Nanobody design against ribonuclease P protein component 2

A surface that mixes positive charges with hydrophobic side chains poses a chemical problem: a binder must cover the greasy parts without stranding charged groups away from water. The target here, ribonuclease P protein component 2 from Methanobacterium, presented such a surface across its strands and helices. All structures and binding effects below were predicted by computation, and none was measured.

Target: MNQKLKILPPAMRDKKRYIAFELIFQGHMTREDVIDTIIEGSLYLYGACGTGKFDIWVVKLWKCGKNTSPHGNPDENYMRGIIRCRREEVDSVRAVLPTITRFRGKNVVFHTLGISGTIKSAIKNFIKL

Starting nanobody: QVQLVESGGGLVQSGDSLRLSCTASGRLDDFAIVGWYRQAPGKRRELVADILNESNPEYADSVKGRFTISRDNTKDTVYLQMNSLKPEDTAVYYCNAIYDDDNDDYWGKGTQVTVSS

In silico complex, binder last:
């Protein structure tokens, strides 16, 4: 467990950013599958050293059900989620998501919904449950 | 520094129920997310269940329908009700909490749950 630098003002501490995303996929994906897919994408794009700096953490996932829109593929399922990463790495981490296109031989799509400085703000503005 | 203390683990038989408790030394309301992870020998730590401060529980697929997370803010305690336990649920169970506006992850020491066949 990393020790927080408690003598500094909050603005000077190691702050995080929260990336809200939507995941469109076919079949079944567990939370562990989502985590692995994101980490593997980061490793492919940035390597172990790069990925280690990002401090990527899947904070929360919500299953949103099947695509029922008139224009959607009826075989598609939706999740929404929040990734935490270090503030200075947010652009690198969000660049990982569009590079992820396959899971177990089927297409997947990650859409970035937005970025926030707090978990509550990410949920309010982008998850909209 | 906030401390999380788990209790309620033990040895039970397949089909039994257990309730885990995690008590925070600070206010439970100050956390954005509280929940439970577990780790079996040779496996990585995985989410079992979590809950936002205003509700919205999340469950691992393997426990959905059998486990229920809840909280009691008057006791600063989060609970995990585990029904229909299986040998596959055998693990050390860890309480976890995340503040909204800082970077600290808080973890308990863990409590052992063992389910015999």
């Amino acid at each position: 467990m990393n020790q927080k630098l408690k003598i500094l003002p909050p603005a000077m501490r190691d702050k995080k950013r929260y990336i809200a995303f939507e995941l469109i996929f076919q079949g079944h994906m567990t939370r562990e599958d989502v985590i692995d897919t994101i980490i593997e994408g980061s490793l492919y794009l940035y390597g172990a050293c790069g990925t280690g700096k990002f401090d990527i953490w899947v904070v929360k996932l919500w299953k949103c059900g099947k695509n029922t829109s008139p224009h959607g593929n009826p075989d598609e399922n939706y999740m929404r989620g929040i990734i935490r990463c270090r503030r200075e790495e947010v652009d690198s981490v969000r660049a990982v998501l569009p590079t992820i296109t396959r899971f177990r031989g089927k297409n997947v799509v990650f859409h970035t919904l937005g970025i926030s400085g707090t978990i509550k703000s990410a949920i309010k503005n982008f998850i909209k449950l | 520094q906030v401390q999380l203390v788990e209790s309620g683990g033990g040895l039970v038989q397949s089909g039994d129920s257990l309730r885990l408790s995690c008590t925070a030394s600070g206010r439970l309301d100050d956390f954005a997310i509280v929940g439970w992870y577990r780790q079996a020998p040779g496996k990585r730590r995985e989410l079992v269940a979590d809950i936002l401060n205003e509700s919205n529980p999340e469950y691992a697929d393997s426990v959905k329908g059998r486990f229920t997370i809840s909280r009691d803010n008057t006791k600063d305690t989060v609970y995990l009700q585990m029904n229909s336990l299986k040998p596959e649920d055998t693990a050390v169970y860890y309480c976890n909490a995340i503040y909204d506006d800082d970077n600290d992850d808080y973890w308990g020491k863990g409590t052992q749950v063992t389910v015999s066949s």

Numbering is sequential along each chain, without an antibody scheme. Residues belong to the binder unless marked as the target's.

1. The variant p.Glu58Leu/p.Asp102Trp/p.Asn103Trp altered CDR2 and CDR3. Glu58 had grazed target Lys60 and Leu61, Asp102 had no stable partner, and Asn103 lay against target Lys16. It ranked far worse than the starting design. No reliable binding arrangement emerged; adjacent tryptophans may have been too bulky, but no single change could be blamed.

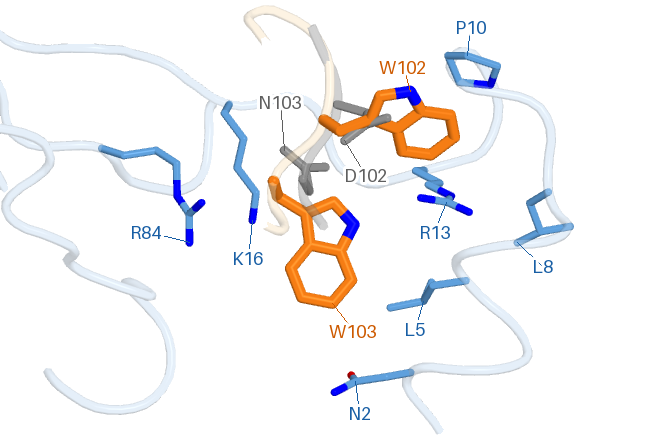
The changes p.Asp102Trp/p.Asn103Trp near target Arg13, Lys16 and Arg84, with old side chains gray, new ones orange and target residues blue. Only one of the repeated predictions is pictured each time, with dashes for its possible hydrogen bonds; the description keeps to bonds found in a majority of the models.

2. In p.Pro57Asp/p.Asp105Val, the CDR2 proline had brushed target Lys60 and the CDR3 aspartate had formed a salt bridge with target Arg84. The modelled interaction got weaker. The binder shifted, Asp57 still only brushed the lysine, and Val105 scarcely reached the arginine. Losing the charge pair or proline's rigidity could have contributed.

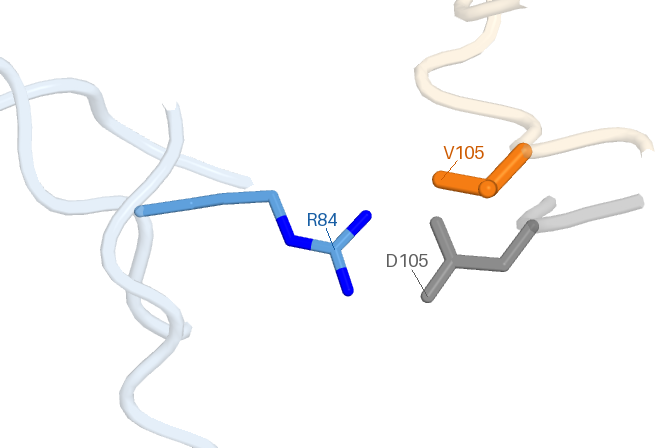
The change p.Asp105Val beside target Arg84.

3. Next, p.Ile33Ala/p.Tyr99Ala shortened Ile33 in CDR1, which rested on target Lys60 and Ile119, and Tyr99 in CDR3, which skimmed target Tyr18 and Ile119. Predicted affinity decreased sharply, and the binder could not be placed reliably. Removing the isoleucine's hydrophobic packing was a plausible cause.

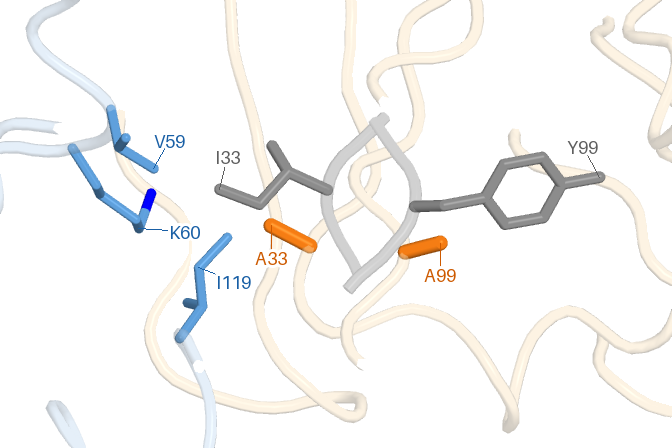
The changes p.Ile33Ala/p.Tyr99Ala with target Val59, Lys60 and Ile119.

4. The pair p.Asp29Ser/p.Asn103Gly replaced a CDR1 aspartate with no lasting contact and the asparagine against target Lys16. It ranked better and became the best design so far. In a shifted pose, backbone hydrogen bonds linked Ser29 to target Lys120, and Gly103 to target Tyr18 and Arg84. Leu52 gained target Trp62 and Leu129, Ile98 gained target Trp57, and framework Glu46 left the like-charged target Glu32, although Arg44 lost its salt bridge to target Asp36. Glycine may have let CDR3 settle closer, but the changes were not separated.

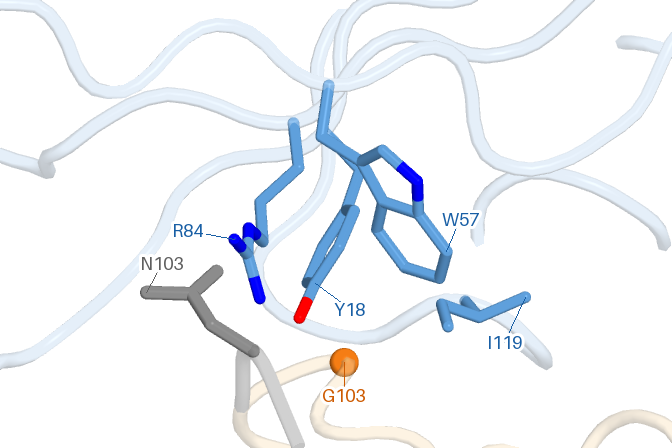
The change p.Asn103Gly near target Tyr18, Trp57 and Arg84, with the old binder laid onto the new pose.

5. Before p.Asp30Asn/p.Tyr99Arg, Asp30 in CDR1 had no regular partner and Tyr99 now leaned on target Lys6. The ranking was essentially unchanged, and neither change was kept. Asn30 remained unengaged, Arg99 approached the like-charged target Arg13, and Leu52 lost target Leu129. The tyrosine ring therefore seemed dispensable.

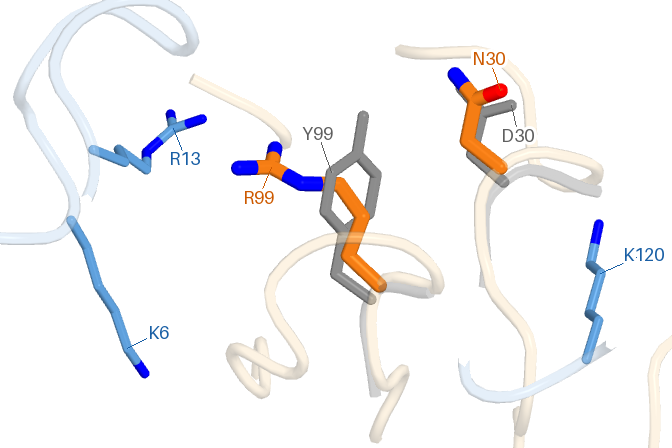
The changes p.Asp30Asn/p.Tyr99Arg with target Lys6, Arg13 and Lys120.

6. The variant p.Asn53Glu/p.Ile98Val/p.Gly103Val changed a CDR2 asparagine grazing target Lys120, the isoleucine on target Trp57, and the glycine bonded to target Tyr18 and Arg84. It was computed to be strongly unfavorable. Glu53 made a salt bridge with target Lys120, but the binder moved, Val98 left the tryptophan, and the hydrogen bonds at 29 and 103 vanished. The new charge pair apparently could not offset these losses.

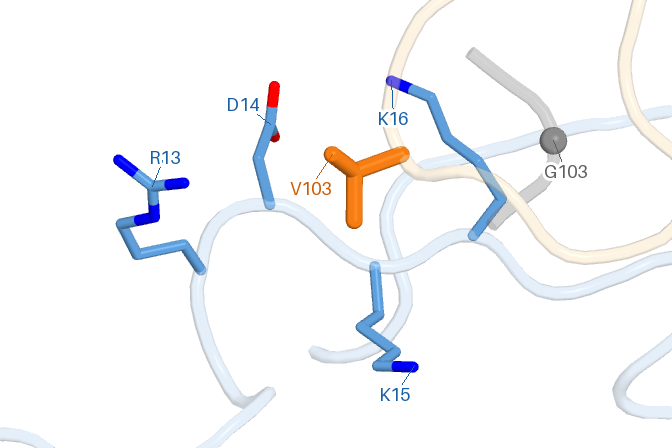
The change p.Gly103Val near target Arg13, Asp14 and Lys16, with the old binder laid onto the new pose.

7. With p.Asp100Phe/p.Asp101Glu, two CDR3 aspartates were replaced. Asp100 had packed against target Thr118 and Lys120 and hydrogen-bonded to the backbone of target Ile119 and Lys120; Asp101 had a backbone hydrogen bond with target Tyr18. The modelled interaction got much weaker, leaving no dependable pose. Phenylalanine cannot accept backbone hydrogen bonds as a carboxylate does, a likelier cause than the conservative change beside it.

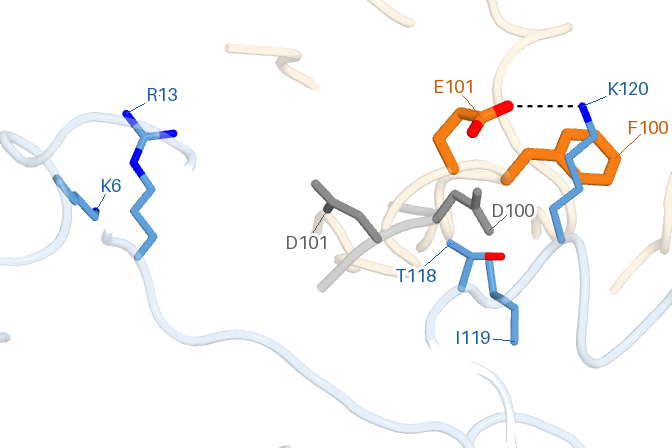
The changes p.Asp100Phe/p.Asp101Glu near target Thr118, Ile119 and Lys120.

8. In p.Leu52Val/p.Tyr99His/p.Gly103Arg, the CDR2 leucine had covered target Lys60, Trp62, Ile123 and Leu129, the tyrosine had touched target Lys6, and the glycine had bonded to target Tyr18 and Arg84. Predicted affinity decreased. Val52 lost the tryptophan and His99 made little contact. Arg103 paired with target Asp55 but pressed against the positive target Lys16, while positions 101 and 103 lost their backbone bonds. Reduced packing and a disturbed loop probably both mattered.

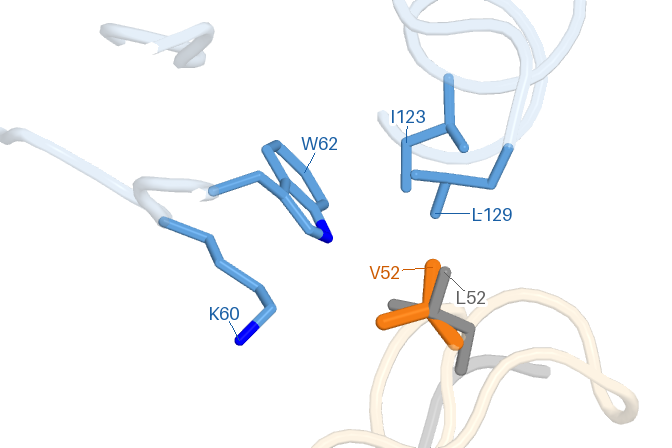
The change p.Leu52Val among target Lys60, Trp62, Ile123 and Leu129.

9. The variant p.Glu58Asp/p.Gly103Ala shortened Glu58, by now salt-bridged to target Lys60, and added a methyl group at the glycine bonded to target Tyr18 and Arg84. It ranked worse. The binder shifted, Asp58 hardly reached the lysine, and Ala103 lay on target Asp14 and Lys16 without the former bonds. Ser29 and Leu52 also lost contacts, suggesting that even a methyl at 103 might unsettle the pose.

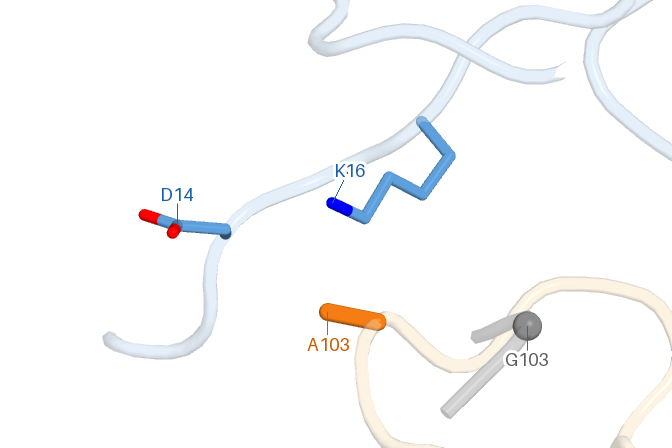
The change p.Gly103Ala beside target Asp14 and Lys16, with the old binder laid onto the new pose.

10. Then p.Asp30Asn/p.Asp104Ser neutralized the unengaged Asp30 and the CDR3 aspartate salt-bridged to target Arg84. Predicted affinity fell steeply. Neither new residue held a contact. Because Asn30 had been tolerated in variant 5, the lost salt bridge was the likely cause.

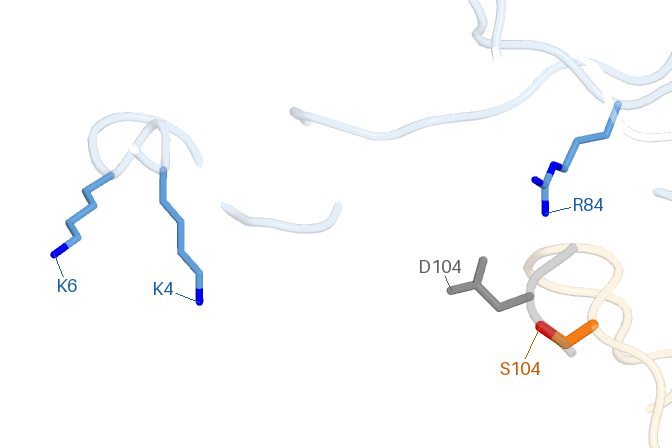
The change p.Asp104Ser with target Lys4, Lys6 and Arg84.

11. In p.Glu58Asp/p.Tyr99Gly/p.Asp105Gln, the glutamate had paired with target Lys60, the tyrosine had rested on target Lys6, and Asp105 now only skimmed target Asn2. The modelled interaction got stronger, and all three changes were carried forward. Asp58 kept the salt bridge, Gly99 lightly touched target Ile119, and Gln105 packed against target Trp57, while Leu52 lost target Lys60. The added packing or a more flexible loop may have helped. The result also pointed toward Ala103, rather than Asp58, as the trouble in variant 9.

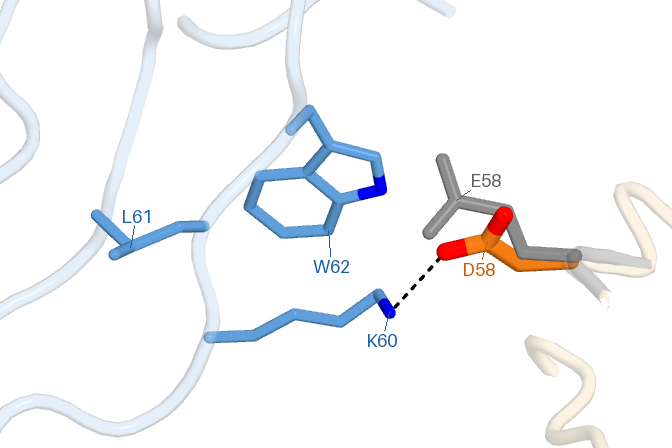
The change p.Glu58Asp beside target Lys60, Leu61 and Trp62.

12. The variant p.Asn53Gly/p.Gly103Asn/p.Gln105Asp removed the side chain grazing target Lys120, and reverted both the glycine bonded to target Tyr18 and Arg84 and the glutamine on target Trp57. It ranked far below the best design so far. Gly53 had no partner, Asn103 bonded to target Lys16, Tyr18 and Gly117, and Asp105 kept the tryptophan while pairing with target Arg84. However, the binder moved, and Ser29, Asp100 and Asp101 lost backbone bonds that were perhaps worth more.

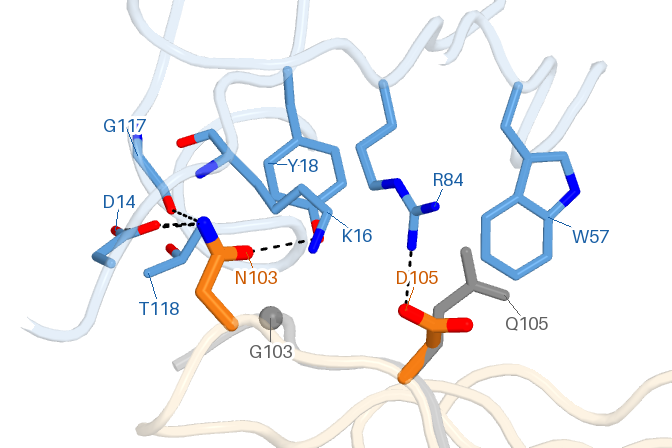
The changes p.Gly103Asn/p.Gln105Asp near target Lys16, Tyr18, Trp57 and Arg84, with the old binder laid onto the new pose.

13. For p.Asn53Phe/p.Asn56Thr/p.Gly103Arg, the CDR2 asparagines had respectively brushed target Lys120 and packed against target Leu129, and the glycine had bonded to target Tyr18 and Arg84. The combination was computed to be unfavorable. Phe53 lay on target Lys120, but Thr56 disengaged and Arg103 only grazed target Lys16. The pose shifted, costing contacts at Ser29, Ile33 and Asp100, again consistent with a preference for glycine at 103.

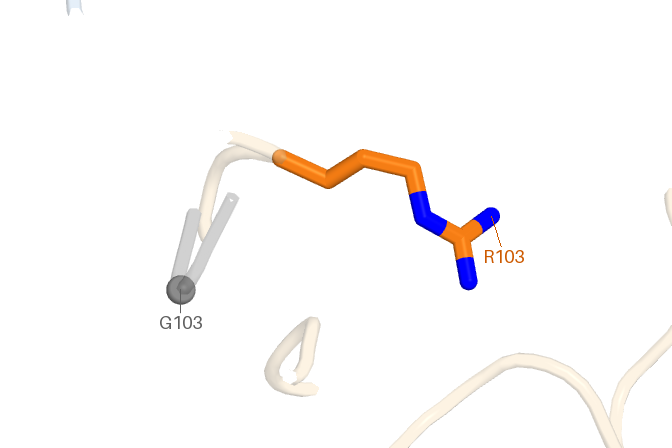
The change p.Gly103Arg, with the old binder laid onto the new pose and no target residue close enough to draw.

14. The pair p.Leu52Phe/p.Asn53Arg enlarged the leucine on target Trp62 and Ile123 and the asparagine at the edge of target Lys120. Predicted affinity decreased greatly. Phe52 traded the tryptophan for target Lys60, Arg53 barely met target Lys120, and the displaced binder lost contacts at Ser29, Ile98 and Asp100. Added bulk or positive charge near the lysine could have driven the move.

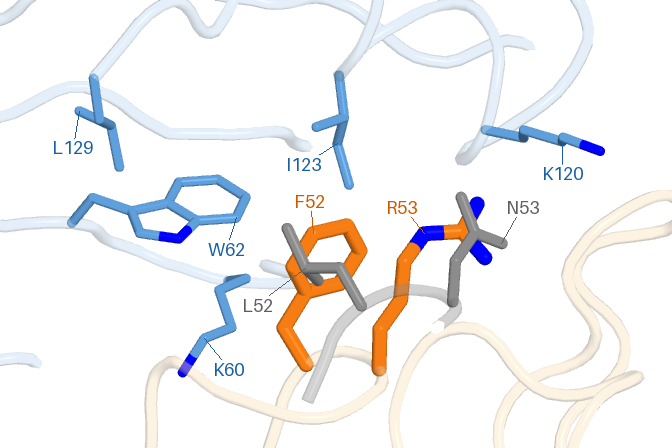
The changes p.Leu52Phe/p.Asn53Arg near target Lys60, Trp62, Lys120 and Ile123.

15. In p.Leu52Phe/p.Asn56Phe/p.Gln105Glu, the old residues had rested on target Trp62 and Ile123, target Leu129, and target Trp57, respectively. The modelled interaction held about level, and the changes were not kept. Phe52 spread over target Lys120, Ile123, Lys124 and Leu129, while Phe56 and Glu105 retained their predecessors' partners. Why the extra packing brought no gain was unclear, but this tolerance of Phe52 cast suspicion on Arg53 in variant 14.

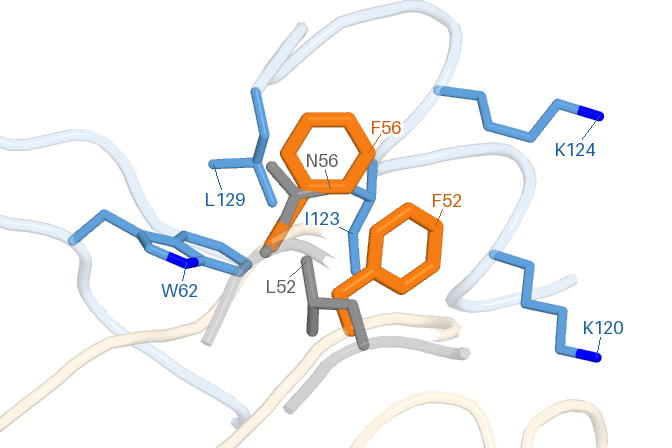
The changes p.Leu52Phe/p.Asn56Phe near target Trp62, Lys120, Ile123, Lys124 and Leu129.

The best design overall was variant 11, carrying p.Asp29Ser/p.Glu58Asp/p.Tyr99Gly/p.Asn103Gly/p.Asp105Gln. It ranked far better than the start, and its interface was predicted with confidence.

Final nanobody: QVQLVESGGGLVQSGDSLRLSCTASGRLSDFAIVGWYRQAPGKRRELVADILNESNPDYADSVKGRFTISRDNTKDTVYLQMNSLKPEDTAVYYCNAIGDDDGDQYWGKGTQVTVSS

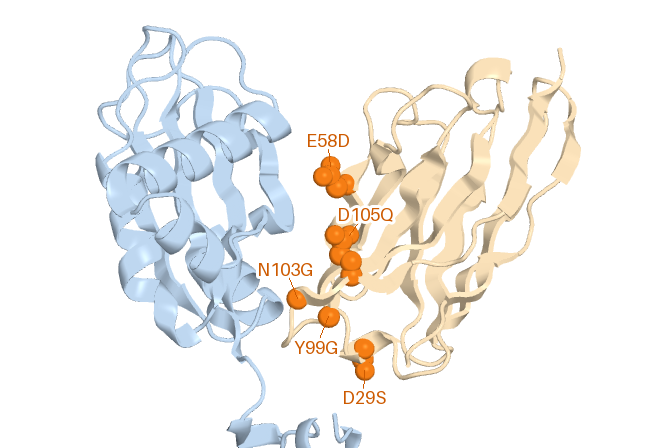
The whole final complex, with the target pale blue, the binder pale orange and side chains differing from the start as orange spheres.

Against this target, the predictions favored a closely fitted, acidic CDR3: Asp100 on the backbone of target Ile119 and Lys120, Asp104 paired with target Arg84, and Gly103 permitting backbone bonds to target Tyr18 and Arg84. Elsewhere, the favored design set Asp50 and Asp58 against target Lys60, and Ser29 against target Lys120. Its packing came from Ile33 on target Lys60, Leu52 on target Trp62 and Ile123, and Ile98 and Gln105 on target Trp57. Positions 30 and 99 appeared permissive.

Since changes always came in groups, each preference remained an inference. The predictions argued against any tested side chain at 103, removing the carboxylate at 100 or 104, shrinking the hydrophobic residues at 33, 52 or 98, and arginine at 53. New contacts did not pay when they came at the expense of the backbone hydrogen bonds.